Substitutions in a minibinder against archaeal eIF-5A

The target was translation initiation factor eIF-5A from Archaea.

Target sequence: MPTQMEASDASEGTYLMIDGEPCEVRSISMSSPGKHGSAKAKIKARGVFDDKDRHITKPGDTMMMSPDVDKKIGQVVSRDGNIAQVMDMDTYETDEMELPDDLTAGEGDEIEYWVIDDRKLVKGLNK

Starting binder sequence: MVEELVRRIGGRVDEEVLNDEERFFEIVEEAARELGAEFTVRKVVINPRKRLLLAVVARPAENPGEEEVLFLTMKLVGDDLVLLSLRRHIRPR

Computed backbone of the complex, before any changes:
């Protein structure tokens, strides 16, 4: 379940939705407000899936969405090139996902993958 | 016991089973029952093109609130069912 947090409460290593993309916060700093402004949160983050660096500035009290990160273990049921059918080892439901080109997981191997904003991030072999 | 389970499953699996997951589920259940085993079949998956058959079975674990879940990946090679992988997890029931 995604949560809301103030921009000023983000910290390094948390996840935020920025322009529709899940991003990992790399750093945050607060600037002093001018006479008529509120403190600003300057956030540096990197897109989890697109690897793009983002620098944003928001009022510190801006509400932002933090996606849930579900860390899962799956078993490769079948693999055709880099497309694999993977079974969630907790629910036994299968789903297709693309494995990284350099991942050598074969049929029967366990992989760790994360589900972030309903998208899958393959982390590697589970072991 | 897992080796004997796989052998009994293999005795019932043929080419026609590759296209009939419901029948495969029944085969795994029959094999477990013949062994007097406490296995409950949770899931089966078949990839007929690759001739792969996965069975997920569970049995009580040593701790009363837990179960042992076994993930058996098998392949039909000619007429023989070969166990490619066995994974086991302990989980809450």
């Amino acid at each position: 379940m995604p949560t809301q947090m103030e921009a000023s409460d983000a910290s390094e290593g948390t996840y935020l939705m920025i322009d529709g993309e899940p991003c990992e916060v790399r750093s945050i700093s607060m600037s002093s407000p001018g006479k008529h402004g509120s403190a600003k949160a300057k956030i540096k983050a990197r897109g989890v899936f697109d690897d793009k660096d983002r620098h944003i500035t928001k009022p510190g009290d801006t509400m932002m969405m933090s996606p849930d990160v579900d860390k899962k273990i799956g078993q490769v049921v079948s693999r055709d090139g880099n497309i694999a059918q993977v079974m969630d080892m907790d629910t036994y439901e299968t789903d297709e996902m693309e494995l990284p080109d350099d991942l050598t997981a074969g049929e029967g191997d366990e992989i760790e993958y994360w589900v972030i904003d309903d998208r899958k991030l393959v982390k590697g072999l589970n072991k | 016991m897992v080796e004997e389970l796989v052998r009994r499953i293999g005795g019932r699996v043929d080419e026609e089973v590759l296209n009939d997951e419901e029948r495969f589920f029944e085969i795994v259940e029959e094999a477990a029952r013949e062994l007097g085993a406490e296995f409950t079949v949770r899931k089966v998956v078949i990839n007929p093109r690759k001739r792969l058959l996965l069975a997920v079975v569970a049995r009580p674990a040593e701790n009363p609130g837990e179960e042992e879940v076994l993930f058996l990946t098998m392949k039909l090679v000619g007429d023989d069912l070969v166990l490619l992988s066995l994974r086991r997890h302990i989980r809450p029931r």

All structures and effects on binding described here were computed, and none was measured.

1. Binder valine 45, which lay against target Val77 from the binder's first strand, was changed to serine. The variant showed greatly reduced predicted binding, so the starting sequence remained the working design. No reliable bound arrangement emerged. Serine is smaller and more polar than valine, and it probably covered this hydrophobic spot poorly.

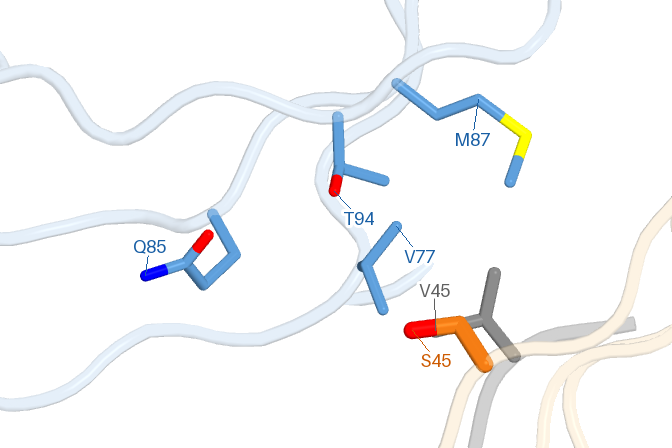
Valine 45 to serine near target Val77 and Met87, with the old side chain gray, the new one orange and target residues blue. These views use one predicted model apiece and draw its polar contacts as dashes; the text follows the consensus of the predictions, so the two can differ.

2. Binder leucine 54 was changed to glycine, and arginine 87 to lysine. On the second strand, Leu54 had touched target Met87; on the fourth, Arg87 had hydrogen-bonded to the target's Gly108 backbone and formed a salt bridge with Asp109. Incorporating both was predicted to reduce affinity sharply, and they were set aside. The binder could not be placed with confidence. Glycine removes a side chain and tends to destabilize strands, making it a plausible cause, though neither substitution was tested alone.

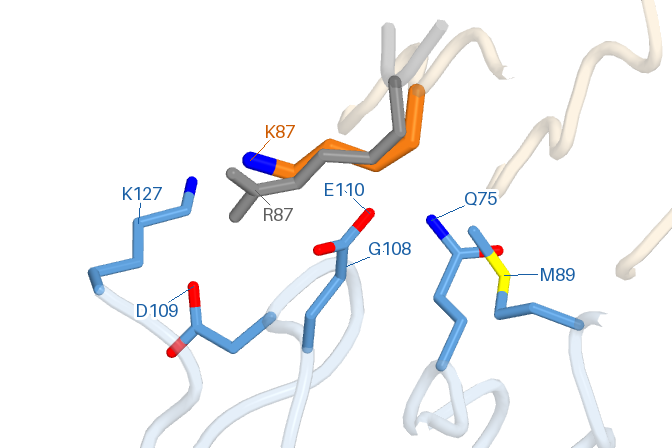
Arginine 87 to lysine, with target Gly108, Asp109, Glu110 and Lys127.

3. Binder lysine 50 was changed to arginine, and serine 85 to glutamate. From a loop, Lys50 had bonded to the target's Arg79 backbone and paired with Glu107, while Ser85 on the fourth strand had bonded to the target's Gly108 backbone. The variant was dropped, as it was predicted to bind far worse. Its contacts were uncertain. Glutamate may have been repelled by the acidic target residues around Gly108, but the arginine could also have contributed.

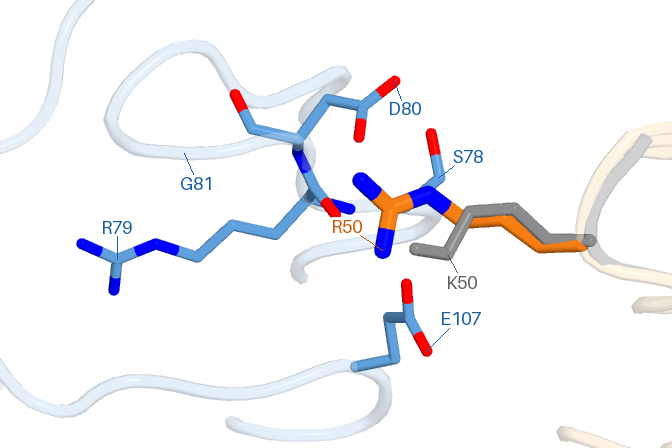
Lysine 50 to arginine, overlaid on the earlier design's pose near target Arg79 and Glu107.

4. Binder asparagine 47, a first-strand residue that touched and hydrogen-bonded to target Ser78, was changed to arginine. With this substitution, modelled binding appeared diminished, and asparagine was retained. Arg47 lay against target Val77 and Ser78 without the hydrogen bond. Elsewhere, binder Leu54 lost target Met87, while binder Arg91 gained a bond to the target's Met89 backbone. The short amide probably suited this polar site better than a long, charged chain.

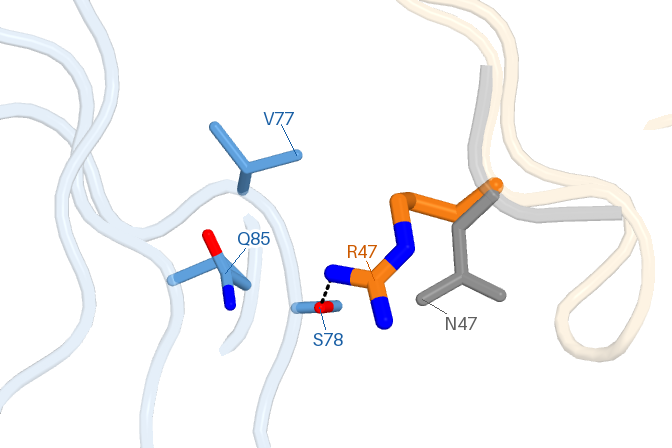
Asparagine 47 to arginine beside target Val77 and Ser78.

5. On the binder's fourth strand, histidine 89 was changed to valine and arginine 91 to tryptophan. His89 had touched target Met89 and hydrogen-bonded to Glu110; Arg91 had bonded to target Tyr92 and the Asp90 backbone. The variant showed much weaker computed binding and was discarded. No dependable model of the complex resulted. Losing polar partners at two neighbouring sites may have been costly, although their shares could not be separated.

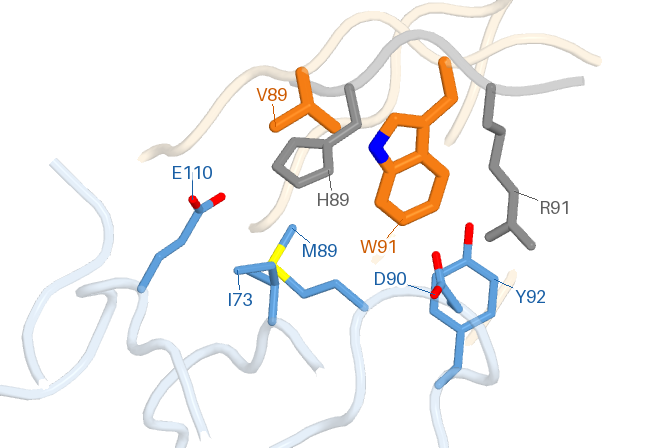
Arginine 91 to tryptophan and histidine 89 to valine, with target Met89, Asp90, Tyr92 and Glu110.

6. Binder valine 69 was changed to tyrosine, and histidine 89 to arginine. Val69, on the third strand, had rested against target Tyr92, and His89 had engaged target Met89 and Glu110. Incorporating the pair was expected to reduce affinity, so the working design stood. Both replacements were larger and might have crowded the interface, but without a trustworthy bound structure this remained a guess.

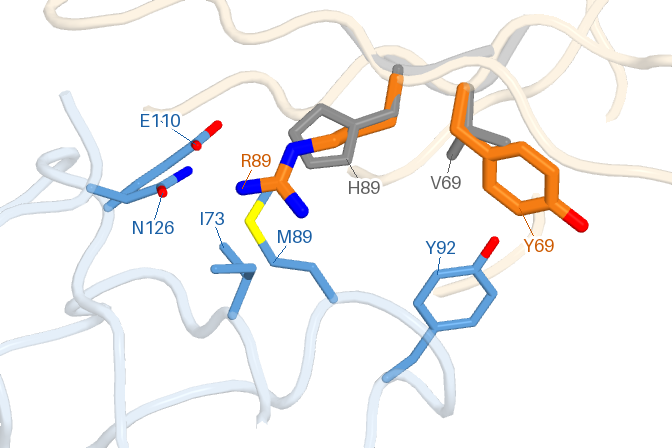
Histidine 89 to arginine and valine 69 to tyrosine, overlaid on the earlier pose near target Met89, Tyr92 and Glu110.

7. Binder lysine 43, which leaned on target Tyr92 from the first strand, was changed to arginine. The variant brought no real predicted gain or loss, and lysine stayed. Arg43 kept the Tyr92 contact and added a salt bridge to target Glu93. Such pairs often yield little, perhaps the case here, because both charges give up favorable interactions with water.

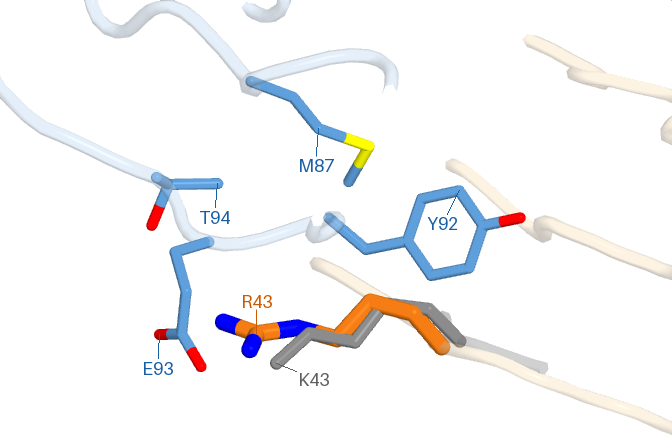
Lysine 43 to arginine beside target Tyr92 and Glu93.

8. Binder valine 56, nestled against target Met87 and Tyr92 from the second strand, was changed to isoleucine. In its presence, predicted binding appeared severely diminished, and valine was kept. The binder found no well-defined position on the target. Isoleucine adds only one methylene group, which suggested a closely fitted site with little spare room.

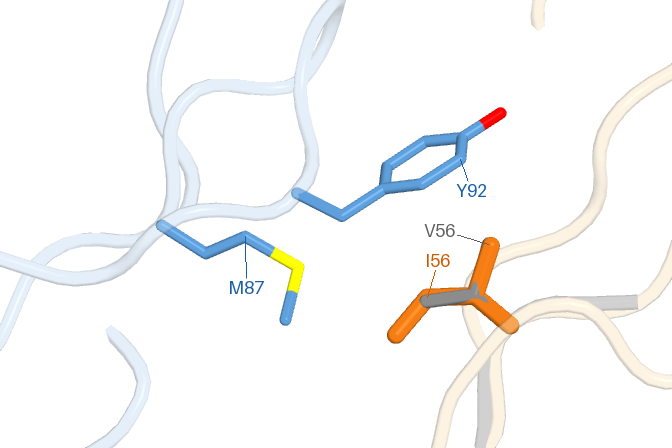
Valine 56 to isoleucine, superimposed on the earlier pose with target Met87 and Tyr92.

9. Binder lysine 50 was changed to glutamate, and valine 56 to phenylalanine. Lys50 had engaged target Arg79 and Glu107, and Val56 had met target Met87 and Tyr92. The variant showed far poorer predicted binding and was rejected. Its contacts could not be assigned, but either substitution offered an explanation: glutamate would put a negative charge near target Glu107, and phenylalanine would enlarge a position where even isoleucine had fared badly.

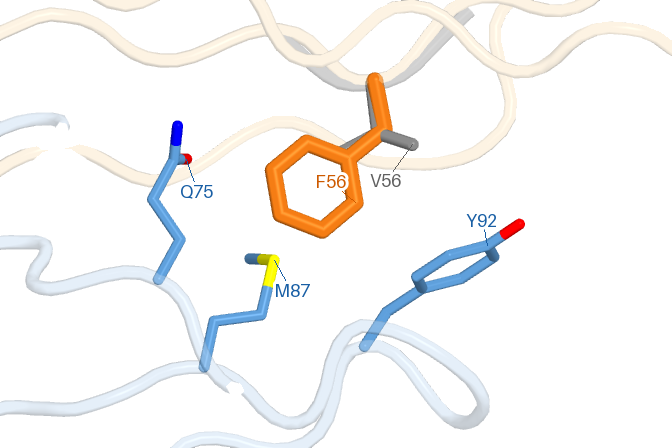
Valine 56 to phenylalanine, superimposed on the earlier pose with target Gln75, Met87 and Tyr92.

10. Binder arginine 87 was changed to leucine. Besides bonding to target Gly108 and Asp109, the arginine had touched Glu110 and sat near the target's positively charged Lys127. Incorporating leucine was predicted to boost affinity, and this variant became the working design. Leu87 settled against target Gln75 and Met89. Binder Arg91 moved its backbone hydrogen bond from target Asp90 to Met89 and gained a salt bridge with Asp90, while binder Leu54 lost target Met87. Nonpolar packing and relief from charge repulsion probably outweighed the lost polar bonds.

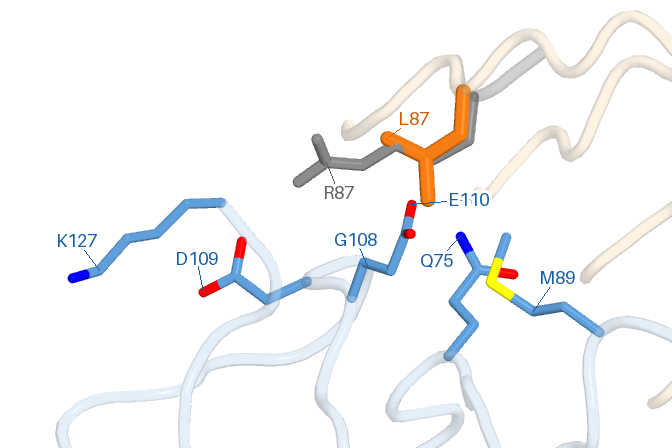
Arginine 87 to leucine among target Gln75, Met89, Asp109 and Lys127.

11. Binder lysine 43 was changed to leucine, and lysine 50 to valine. Lys43 had touched target Tyr92; Lys50 had bonded to the target's Arg79 backbone and by now paired with both Asp80 and Glu107. The variant was dropped, with much worse modelled binding. No credible complex was obtained. Valine could not have preserved those salt bridges, a likely cost, although an effect from position 43 could not be excluded.

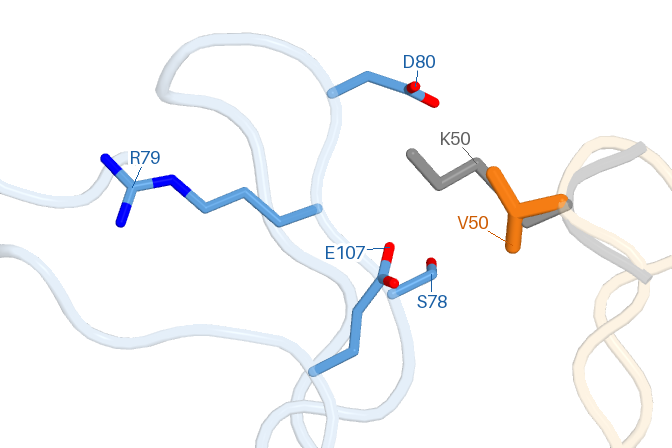
Lysine 50 to valine, laid over the earlier pose near target Arg79, Asp80 and Glu107.

12. Binder valine 45 was changed to isoleucine, and arginine 91 to lysine. In the working design, Val45 had touched target Thr94, and Arg91 had bonded to target Asp90, Tyr92 and the Met89 backbone. With both present, computed binding appeared enhanced, and both were carried forward. Ile45 reached target Val77 and Met87, while Lys91 kept the Met89 and Asp90 interactions but not the Tyr92 bond. Binder Asn47 also lost its packing against target Ser78. Fuller hydrophobic coverage by isoleucine was a plausible reason, but the gain belonged to the pair.

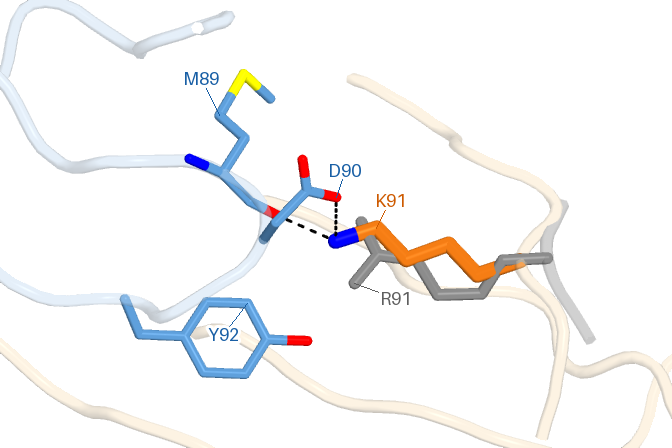
Arginine 91 to lysine beside target Met89, Asp90 and Tyr92.

13. Binder histidine 89, still touching target Met89 and hydrogen-bonded to Glu110, was changed to asparagine. The variant showed reduced predicted binding, so histidine remained. Asn89 only grazed target Met89 and made no bond to Glu110. The smaller side chain apparently lacked the reach to do either of the ring's jobs.

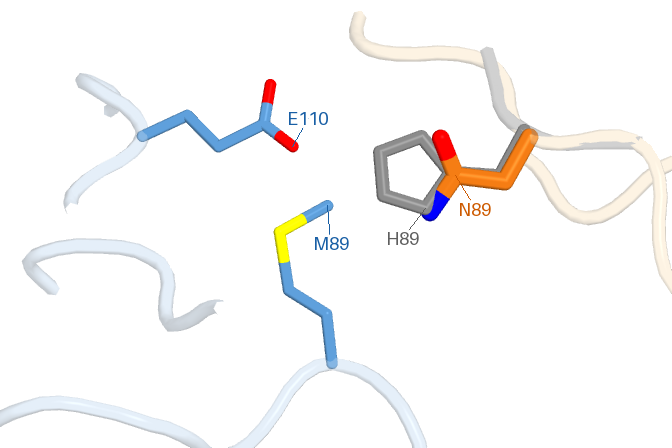
Histidine 89 to asparagine, with target Met89 and Glu110.

14. Binder asparagine 47 was changed to aspartate, and phenylalanine 71 to glutamine. Asn47 had bonded to target Ser78, while Phe71 on the third strand had contacted target Met87, Met89 and Tyr92. Incorporating both was predicted to lower affinity greatly, and neither was kept. The bound geometry was unresolved. Removing an aromatic ring from that hydrophobic cluster was probably damaging, though the new negative charge may also have mattered.

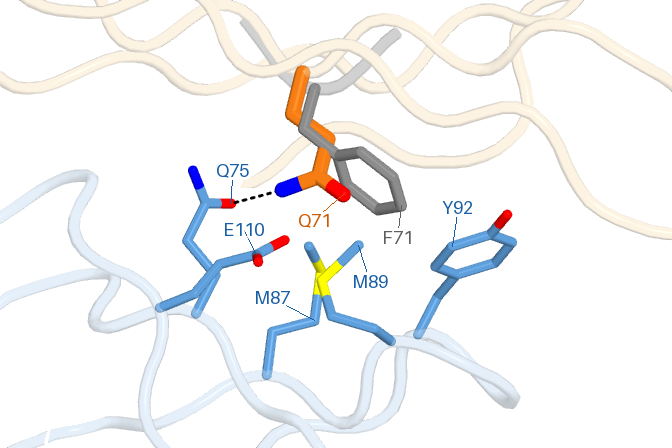
Phenylalanine 71 to glutamine among target Met87, Met89 and Tyr92.

15. Binder leucine 54, which at this stage rested on target Val77, was changed to phenylalanine. The variant was a keeper, predicted to bind better, and became the working design. Phe54 covered target Gln75 as well as Val77. Binder Asn47 switched its hydrogen bond from target Ser78 to the Val77 backbone, binder Lys50 lost target Asp80, and binder Leu52 lost target Ser78. The broader ring probably covered this target strand well enough to offset those losses.

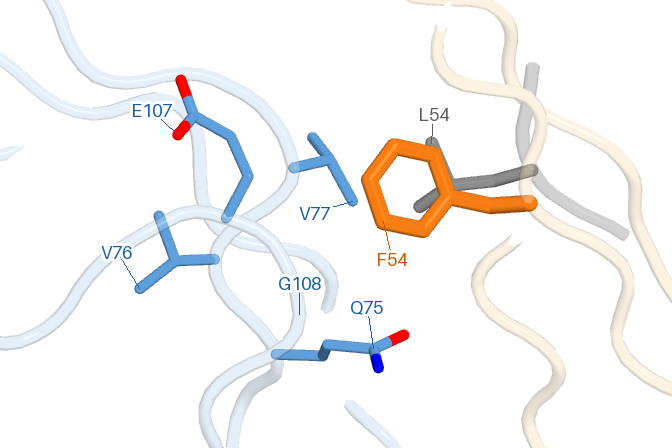
Leucine 54 to phenylalanine beside target Gln75 and Val77.

16. Binder leucine 87 was changed to serine, and histidine 89 to methionine. Both had touched target Met89, and His89 had also bonded to target Glu110. In the presence of the pair, predicted binding appeared essentially unaffected, and the working design was retained. The new methionine still met target Met89, while Ser87 took over the Glu110 bond. Elsewhere, binder Val69 gained contact with target Tyr92 and binder Lys91 added hydrogen bonds, but binder Lys50 and Thr73 lost their links to target Arg79 and Gly108, respectively. These exchanges may have roughly cancelled.

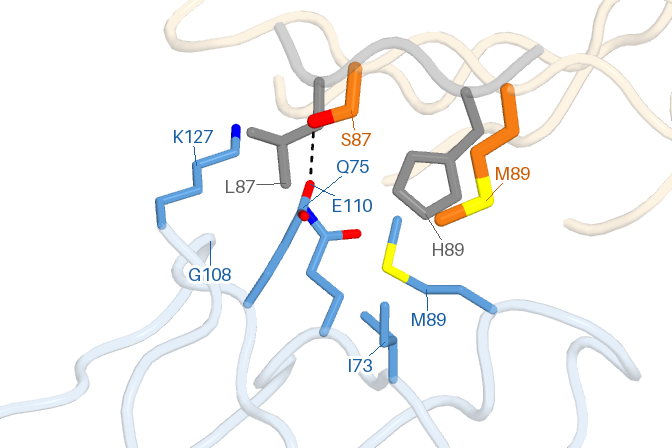
Leucine 87 to serine and histidine 89 to methionine, with target Gln75, Met89 and Glu110.

The best design overall came from trial 15 and carried valine 45 to isoleucine, leucine 54 to phenylalanine, arginine 87 to leucine and arginine 91 to lysine. It was predicted to bind far better than the start, and its interface was modelled with confidence.

Final binder sequence: MVEELVRRIGGRVDEEVLNDEERFFEIVEEAARELGAEFTVRKVIINPRKRLLFAVVARPAENPGEEEVLFLTMKLVGDDLVLLSLLRHIKPR

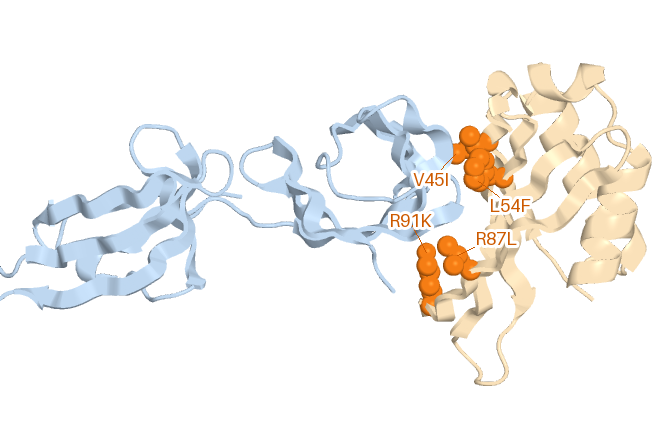
The whole final complex, with the target pale blue, the binder pale orange and side chains that differ from the start as orange spheres.

The predictions favored hydrophobic side chains on the binder's strands, fitted to target Val77, Met87, Met89 and Tyr92. Binder Val56 and Phe71 shared target Met87 and Tyr92, binder Ile45 and Phe54 covered target Val77, and binder Leu87 met target Met89. Size mattered locally: position 54 benefited from an aromatic ring, whereas position 56 did best with compact valine. At position 87, near target Lys127, leucine was preferred to arginine.

Around this patch, the favored binder kept a short amide at 47 for the target's Val77 backbone, lysines at 50 and 91 for target Glu107 and Asp90, and histidine at 89 for target Met89 and Glu110, although serine 87 with methionine 89 served about equally well. The predictions argued against serine at 45, arginine at 47, extra bulk at 56 and asparagine at 89. Less certainly, since the evidence came from paired substitutions, they also argued against glycine at 54, glutamate at 85 and replacing Lys50 or Phe71.